# Mutating an antibody Fv against a peptidase M1 family protein

The target is a peptidase M1 leukotriene A4 hydrolase/aminopeptidase C-terminal domain-containing protein from Euteleostomi.

Target sequence, possibly a single domain: MALDRELKRSRERKRRIDGDRQIEVRHRWCELVVKHKYAQAYGDVEHFLIHDQAMGVYLYGELMVQEDSRQQALARRCLSLVQNEMDQSARRVVEEMVL

Starting Fv, with heavy and light chains each numbered sequentially: VH: QVQLKESGPGLVAPSQSLSITCTVSGFSLTNYSVHWVRQPPGKGLEWLGIIWYGDSKRYDSALMSRLSISKDNSKSQVFLKMNSLQSTDTAMYYCASEGDDNPDLLEYWGQGTLVTVSA VL: DVLMTQTPLSLPVSLGDQASISCRSSQIVRTRRGKNLLEWYLQKPGQSPKLLIYKASKRASGVPDRFSGSGSGTDFTLKISGVEAEDLGVYYCFQNLVYPLTFGGGTQLEIK

The predicted pose of the binder on its target:
């Protein structure tokens, strides 16, 4: 009983750490895609903003700063899909940058 | 050279499902969005929906319960599916894509495919 | 949904005249950065629609300068100076800001 619970907690901690590293890797990739205007991978940016919303506020800022019409449209499209499910404080910050 | 071509069933019975394929060339679906638009005979244009780079989609509000848009990037194909067809779904169906300079425009259009819903 | 209202529904003109078509949106179709996401399309008889104007006033590639767009917010106008026979067809405005995206009802340009 006690050993089984400890093994379960250990596996849960490992999964959480691995998930956080994956989010950071995807975020770094999206930053490079945006910085270098690598349009072939804008679908990855779209997926990140929709599914990995915890870091999305920063990436929305990156999209808008470039002053590129395709990147600004990408930001607006993604926001339109997720704005009703976003954390309220994050939503207000992103809306001020994008809308 | 950008080209889009719709291929559909022509004649379909009421209550059946519609499937139309838009085959594209001259651009990649990984970074170009595609719209679907229809036009009932003698009537105006009706926007149906859009599919974006990462497969995210938006649909017309009235039709969204019956519409599905999907794509296969490797085959350069976009698919429109509509369930529970009625005679009012008789229309010319178009796909259209954005160009390089401006996002989300309907800059390039296919020739359209006529779908007739009749018993 | 944003309703796009075009007037007139039918516009008969003589060759060489100026034509003017109005489009009004039920909501503002301008971004916070000042861009009017309003487009004009021409559909000639038997053809697919063709983009004429985007961002309310910018001509698409290959569009003659006799076509001009103007307006902002909710009120937009397409003008055709010196109408030619090839301009015959139905003109549609289209708002590209608020989903679902919506067309106007169309204006049929007819040569008298």
């Amino acid at each position: 009983m006690a050993l089984d619970r400890e093994l379960k907690r250990s596996r849960e901690r490992k999964r959480r750490i691995d998930g956080d590293r994956q989010i950071e890797v995807r975020h770094r990739w999206c930053e490079l895609v945006v910085k270098h205007k690598y349009a072939q991978a804008y679908g990855d940016v779209e997926h990140f903003l929709i599914h990995d919303q915890a870091m999305g506020v920063y990436l929305y800022g990156e999209l808008m700063v470039q002053e590129d019409s395709r990147q600004q449209a990408l930001a607006r499209r993604c926001l339109s899909l997720v704005q009703n499910e976003m954390d309220q404080s994050a939503r207000r910050v992103v809306e001020e940058m994008v809308l | 050279q950008v080209q889009l071509k719709e291929s559909g069933p022509g004649l379909v019975a009421p209550s059946q499902s519609l499937s139309i394929t838009c085959t594209v060339s001259g651009f990649s679906l990984t970074n170009y969005s595609v719209h679907w638009v229809r036009q009932p005979p003698g009537k105006g244009l009706e926007w149906l929906g859009i599919i974006w780079y990462g497969d995210s989609k938006r649909y017309d509000s009235a039709l969204m319960s019956r519409l599905s848009i999907s794509k296969d990037n490797s085959k350069s194909q976009v698919f429109l599916k509509m369930n529970s067809l009625q005679s009012t779904d008789t229309a010319m169906y178009y796909c259209a894509s954005e160009g390089d300079d401006n996002p989300d425009l309907l800059e390039y259009w296919g020739q359209g495919t006529l779908v007739t819903v009749s018993a | 949904d944003v309703l796009m209202t075009q007037t007139p529904l039918s516009l008969p003109v003589s060759l060489g005249d100026q034509a003017s078509i109005s489009c009004r949106s039920s909501q503002i179709v301008r971004t916070r950065r000042g861009k009017n996401l309003l487009e004009w399309y021409l559909q000639k008889p038997g053809q697919s629609p063709k983009l004429l104007i985007y961002k309310a006033s910018k001509r698409a590639s290959g569009v003659p300068d006799r076509f001009s767009g103007s307006g902002s917010g909710t009120d937009f106008t397409l003008k055709i100076s010196g109408v030619e026979a090839e301009d015959l067809g139905v003109y549609y405005c289209f708002q590209n800001l608020v989903y679902p995206l919506t067309f106007g009802g169309g204006t049929q340009l007819e040569i008298k």

Every structure and outcome here comes from a predictive model, and no binding was measured.

1. Heavy W52L is predicted to be beneficial. In CDR-H2, the tryptophan lies against target R77 and L81. Leucine keeps both contacts and adds target E46, while nearby heavy Y53 gains target L74. A smaller side chain may let this loop settle more closely against the target helices. The mutant becomes the working design.

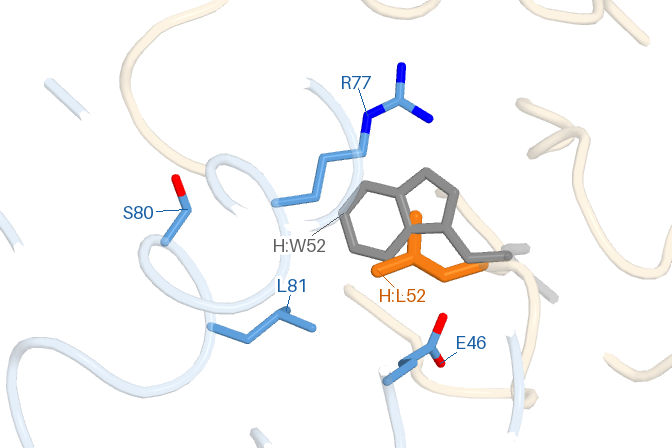
Heavy W52L near target E46, R77, S80 and L81, with the old side chain gray, the new one orange and target residues blue. Dashes in these pictures mark polar contacts in a single prediction; the description keeps to bonds found in a majority of the models.

2. With light Y99L, predicted affinity increases. The CDR-L3 tyrosine touches target S80, whereas leucine reaches both S80 and L81, and light N96 gains a hydrogen bond to target R77. A compact aliphatic side chain plausibly suits the hydrophobic L81 better than a long ring with a polar tip. The mutation is carried forward.

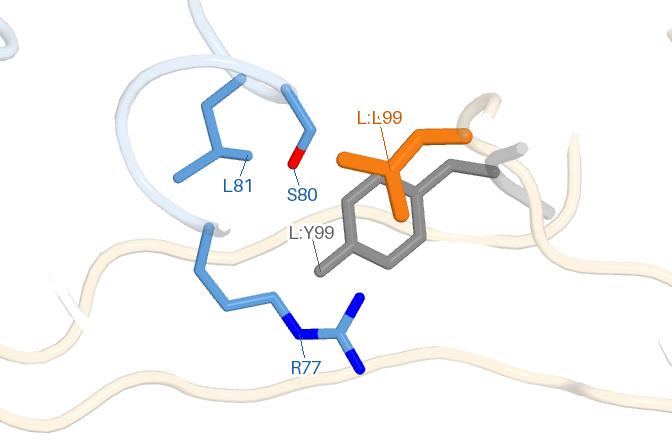
Light Y99L beside target R77, S80 and L81.

3. Heavy N31D/L52W is predicted to be strongly deleterious. At position 31, in CDR-H1, aspartate retains target A39 and the backbone hydrogen bond to target R70, but trades side-chain packing with Y42 and R70 for Q40. Tryptophan loses target E46, as does the backbone of heavy D55. This agrees with design 1, although the aspartate may share the blame. Neither mutation is kept.

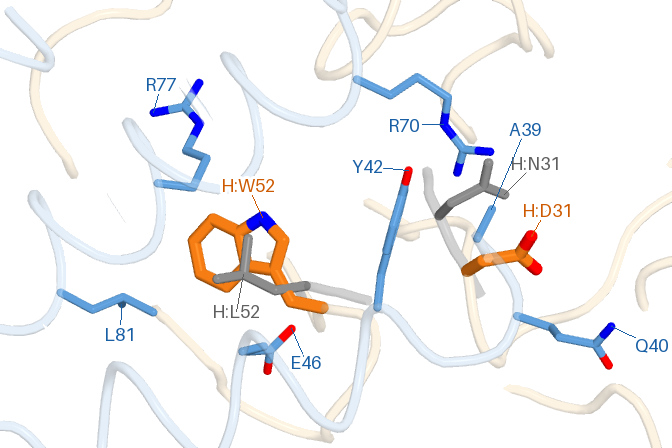
Heavy N31D/L52W among target A39, Q40, Y42, E46, R70, R77 and L81.

4. Heavy S33V/D55G raises predicted affinity. Neither serine nor valine at 33 touches the target consistently, and position 55 hydrogen-bonds to target E46 through its backbone before and after. Glycine removes a negative charge near that glutamate, which may relieve repulsion. Farther away, light R33 gains a salt bridge to target E67, and light L99 gains packing against target R77. The contributions cannot be separated, and both mutations enter the working design.

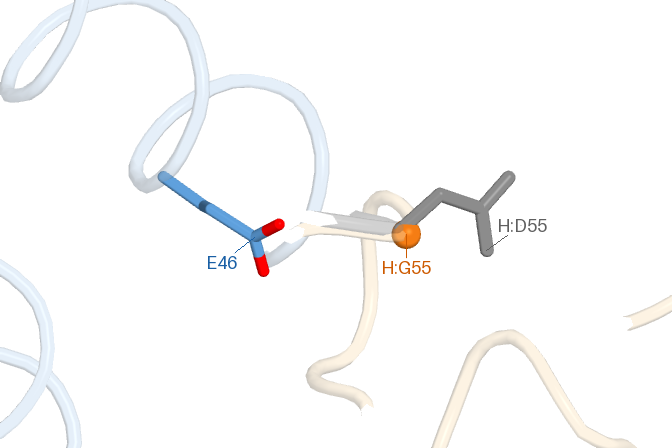
Heavy D55G next to target E46.

5. Predicted affinity decreases sharply with heavy L52W/E98D. Tryptophan again gives up target E46, this time picking up L81. In CDR-H3, heavy E98 forms a salt bridge with target R70, but aspartate, one methylene shorter, makes no lasting contact. Extra bulk at 52 and lost reach at 98 are both plausible causes. The pair is discarded.

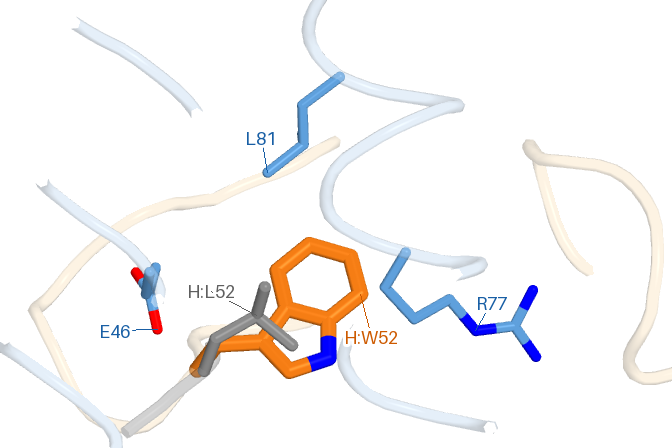
Heavy L52W with target E46, R77 and L81.

6. Heavy G55F/D104Q is predicted to be neutral. Phenylalanine preserves the backbone hydrogen bond to target E46, so that bond does not require glycine. In CDR-H3, heavy D104 rests against target A73 and forms salt bridges with R76 and R77. Glutamine keeps A73 and hydrogen-bonds to R76, while heavy E98 switches from target R70 to R77. That switch may compensate for the missing charge at 104. The working design is unchanged.

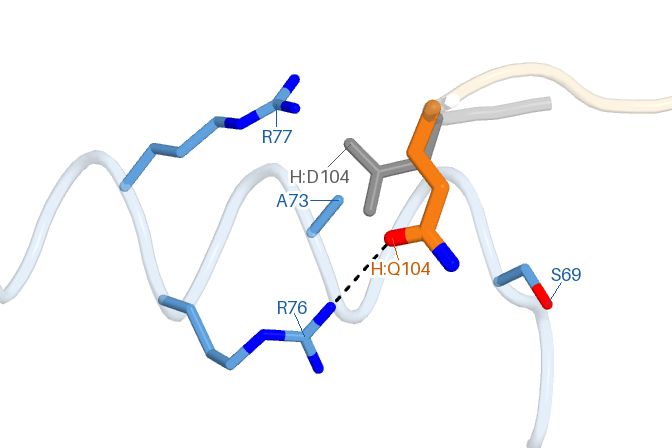
Heavy D104Q facing target S69, A73, R76 and R77.

7. Heavy N31S leaves predicted affinity about the same. Asparagine lies against target Q40 and hydrogen-bonds to its backbone, whereas serine touches the adjacent A39. The hydrogen bond to this target loop appears dispensable. Asparagine stays.

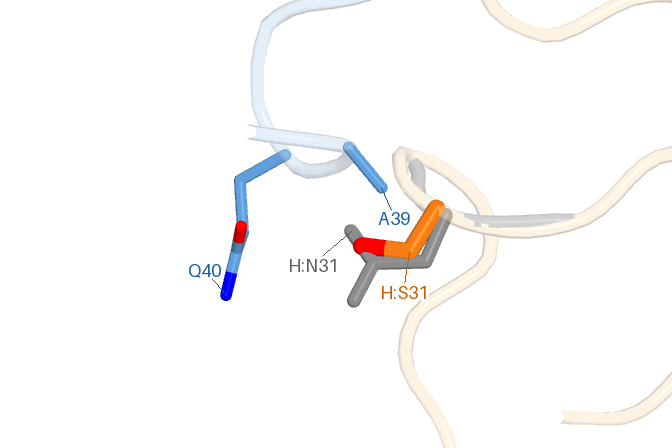
Heavy N31S beside target A39 and Q40.

8. The predicted effect of heavy L52Q is neutral. Glutamine keeps target R77 but loses leucine's contact with E46, and heavy I50 gains packing against R77. Since a polar residue is tolerated, leucine's advantage over tryptophan probably reflects size more than hydrophobicity or the E46 contact itself. Leucine is retained.

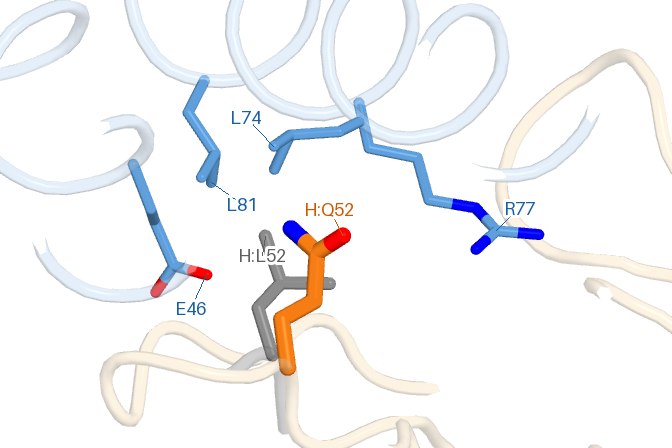
Heavy L52Q among target E46, L74, R77 and L81.

9. Heavy D100N/light K35N produces little change in predicted affinity. In CDR-H3, the aspartate's salt bridge to target R70 gives way to a glancing contact from asparagine. Light position 35, in CDR-L1, only grazes the target, at E67 before and Q72 after. The salt bridge may be worth little because heavy E98 also pairs with R70 in the working design. Neither mutation is adopted.

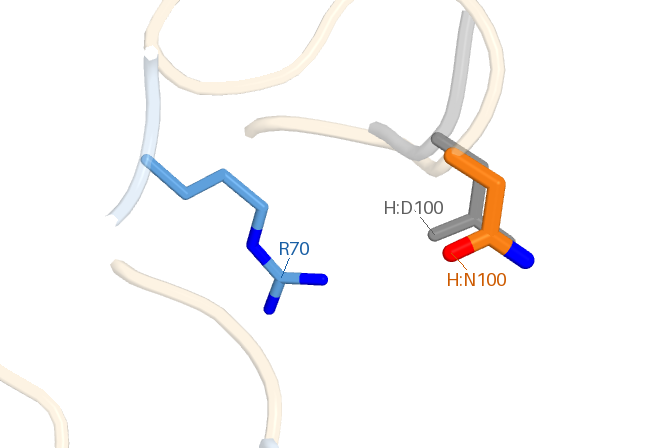
Heavy D100N next to target R70.

10. Light L99R is predicted to be markedly deleterious. Leucine sits against target R77, whereas arginine instead contacts target S80 and hydrogen-bonds to its backbone. Light N96 and L101 also lose R77. The new bond evidently does not make up for the disrupted contacts, and a positive charge beside a target arginine may add repulsion. Leucine remains.

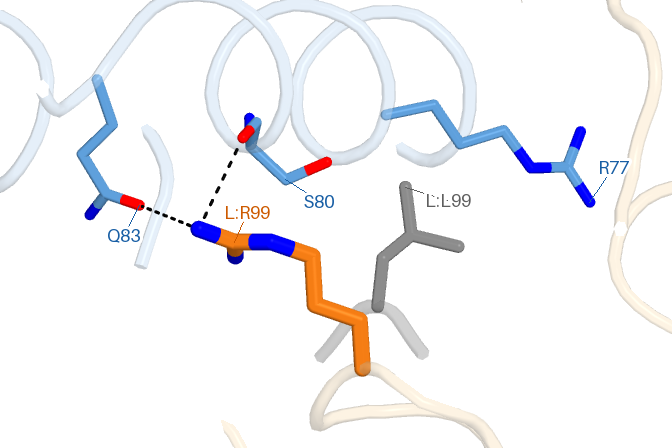
Light L99R near target R77, S80 and Q83.

11. For heavy D104Y/light L97F, predicted affinity increases. Tyrosine gives up the salt bridges to target R76 and R77, but extends the packing from A73 to S69 and makes a backbone hydrogen bond to R77. Heavy E98 again moves from R70 to R77. In CDR-L3, leucine at 97 only skims the target, while phenylalanine rests on target R76 and L99. Either ring could help by covering more surface, and both are carried into the working design.

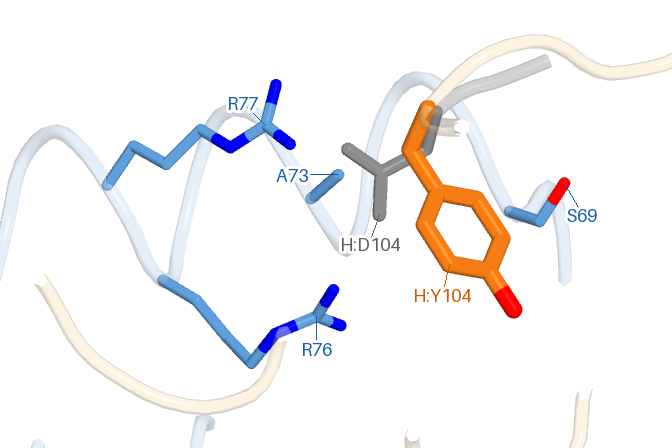
Heavy D104Y against target S69, A73, R76 and R77.

12. Heavy Y53F/R58D is predicted to be neutral. Like tyrosine, phenylalanine lies against target Y42, R70 and L74 and keeps the backbone hydrogen bond to E46, suggesting that the ring matters more than the hydroxyl. Heavy position 58, also in CDR-H2, touches target L81 with either charge, as expected of a nonpolar contact. The pair is not taken up.

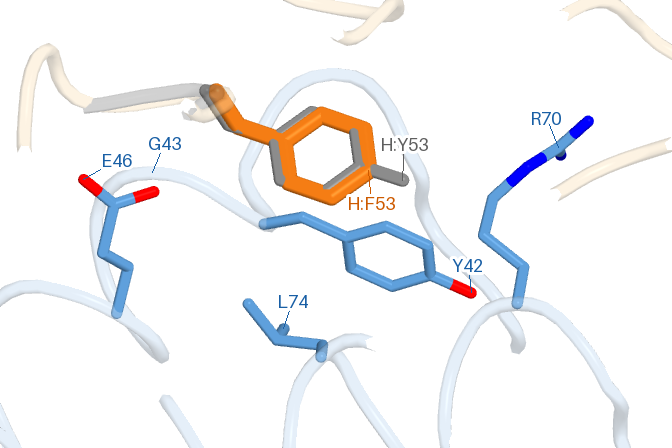
Heavy Y53F surrounded by target Y42, G43, E46, R70 and L74.

13. Heavy L52P/Y104W brings a large decrease in predicted affinity. In the working design, heavy L52 contacts target E46 and R77, and heavy Y104 contacts target S69, A73 and R77. The mutant cannot be placed reliably on the target, so its contacts offer no explanation. Proline might distort CDR-H2, or tryptophan might be too large at 104. Both are dropped.

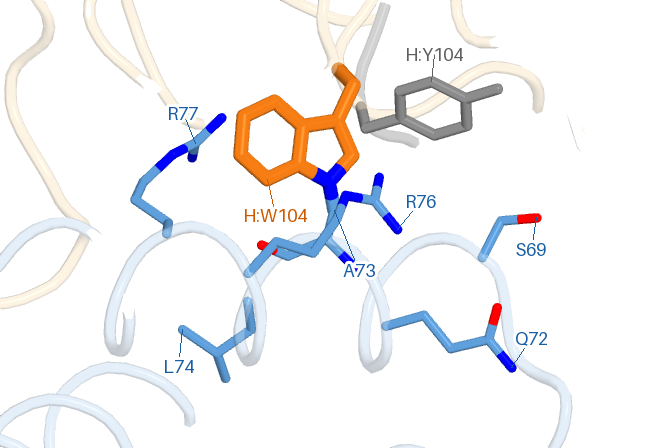
Heavy Y104W with target S69, Q72, A73, L74, R76 and R77.

14. The reversion light F97L is predicted to be neutral, although packing against target R76 and L99 dwindles to a marginal touch. This separates the mutations of design 11: heavy D104Y holds the gain without the phenylalanine, so it probably deserves the credit. The working design keeps light F97.

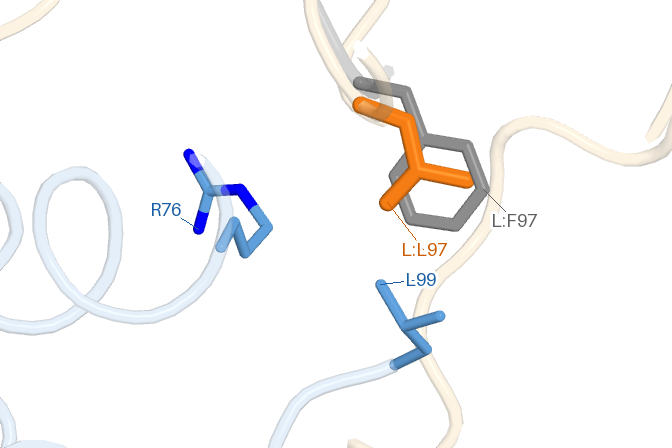
Light F97L beside target R76 and L99.

15. Heavy Y53F/light L99Y lowers predicted affinity substantially. Heavy F53 keeps target Y42, L74 and the backbone bond to E46, but here loses R70. Light Y99 keeps target S80 and L81 but loses R77. Given designs 2 and 12, the light-chain tyrosine is the likelier cause, although the mutations may interact. Neither is kept.

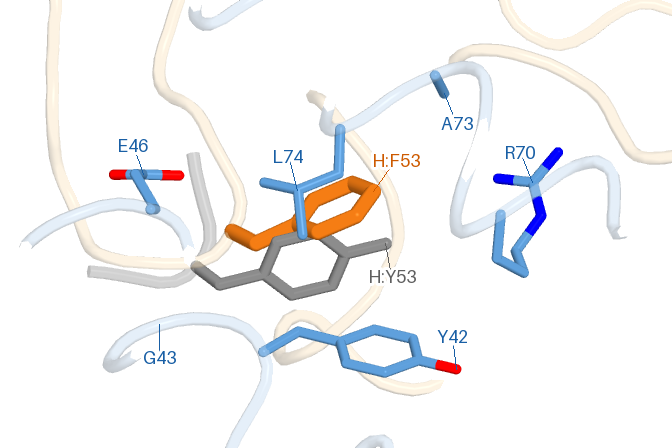
Heavy Y53F among target Y42, G43, E46, R70, A73 and L74.

The best overall is design 11, which carries heavy S33V/W52L/D55G/D104Y and light L97F/Y99L. Its interface is modelled with confidence, and its predicted affinity is far above that of the starting Fv.

Final sequences: VH: QVQLKESGPGLVAPSQSLSITCTVSGFSLTNYVVHWVRQPPGKGLEWLGIILYGGSKRYDSALMSRLSISKDNSKSQVFLKMNSLQSTDTAMYYCASEGDDNPYLLEYWGQGTLVTVSA VL: DVLMTQTPLSLPVSLGDQASISCRSSQIVRTRRGKNLLEWYLQKPGQSPKLLIYKASKRASGVPDRFSGSGSGTDFTLKISGVEAEDLGVYYCFQNFVLPLTFGGGTQLEIK

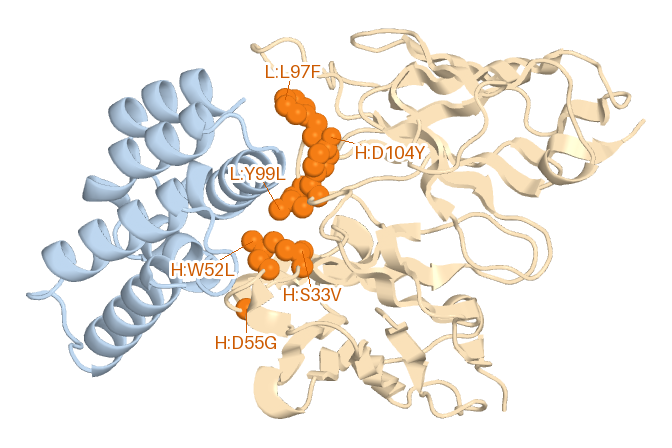
The final complex, with the target pale blue, the binder pale orange and side chains that differ from the start shown as orange spheres.

The predictions favor a binder that packs closely along the target helix bearing R70, A73, L74, R77 and L81. Around R77, they favor medium-sized side chains: leucine at light 99, and leucine or glutamine at heavy 52. Against S69 and A73, they prefer tyrosine at heavy 104 to aspartate, despite the arginines nearby. An aromatic ring at heavy 53 covers target Y42 and L74, while the backbone of heavy 53 to 56 engages target E46, possibly helped by an uncharged residue at 55.

In the final model, heavy E98 and D100 pair with target R77 and R70, and light R32 and R33 with target E96 and E67. Of these, D100 appears replaceable, and the light-chain arginines are untested. Heavy 31 and 58 and light 35 and 97 also show some tolerance.

The predictions argue against tryptophan at heavy 52 and against arginine or tyrosine at light 99. Heavy N31D, E98D, L52P and Y104W warrant caution, though each appears only alongside another mutation.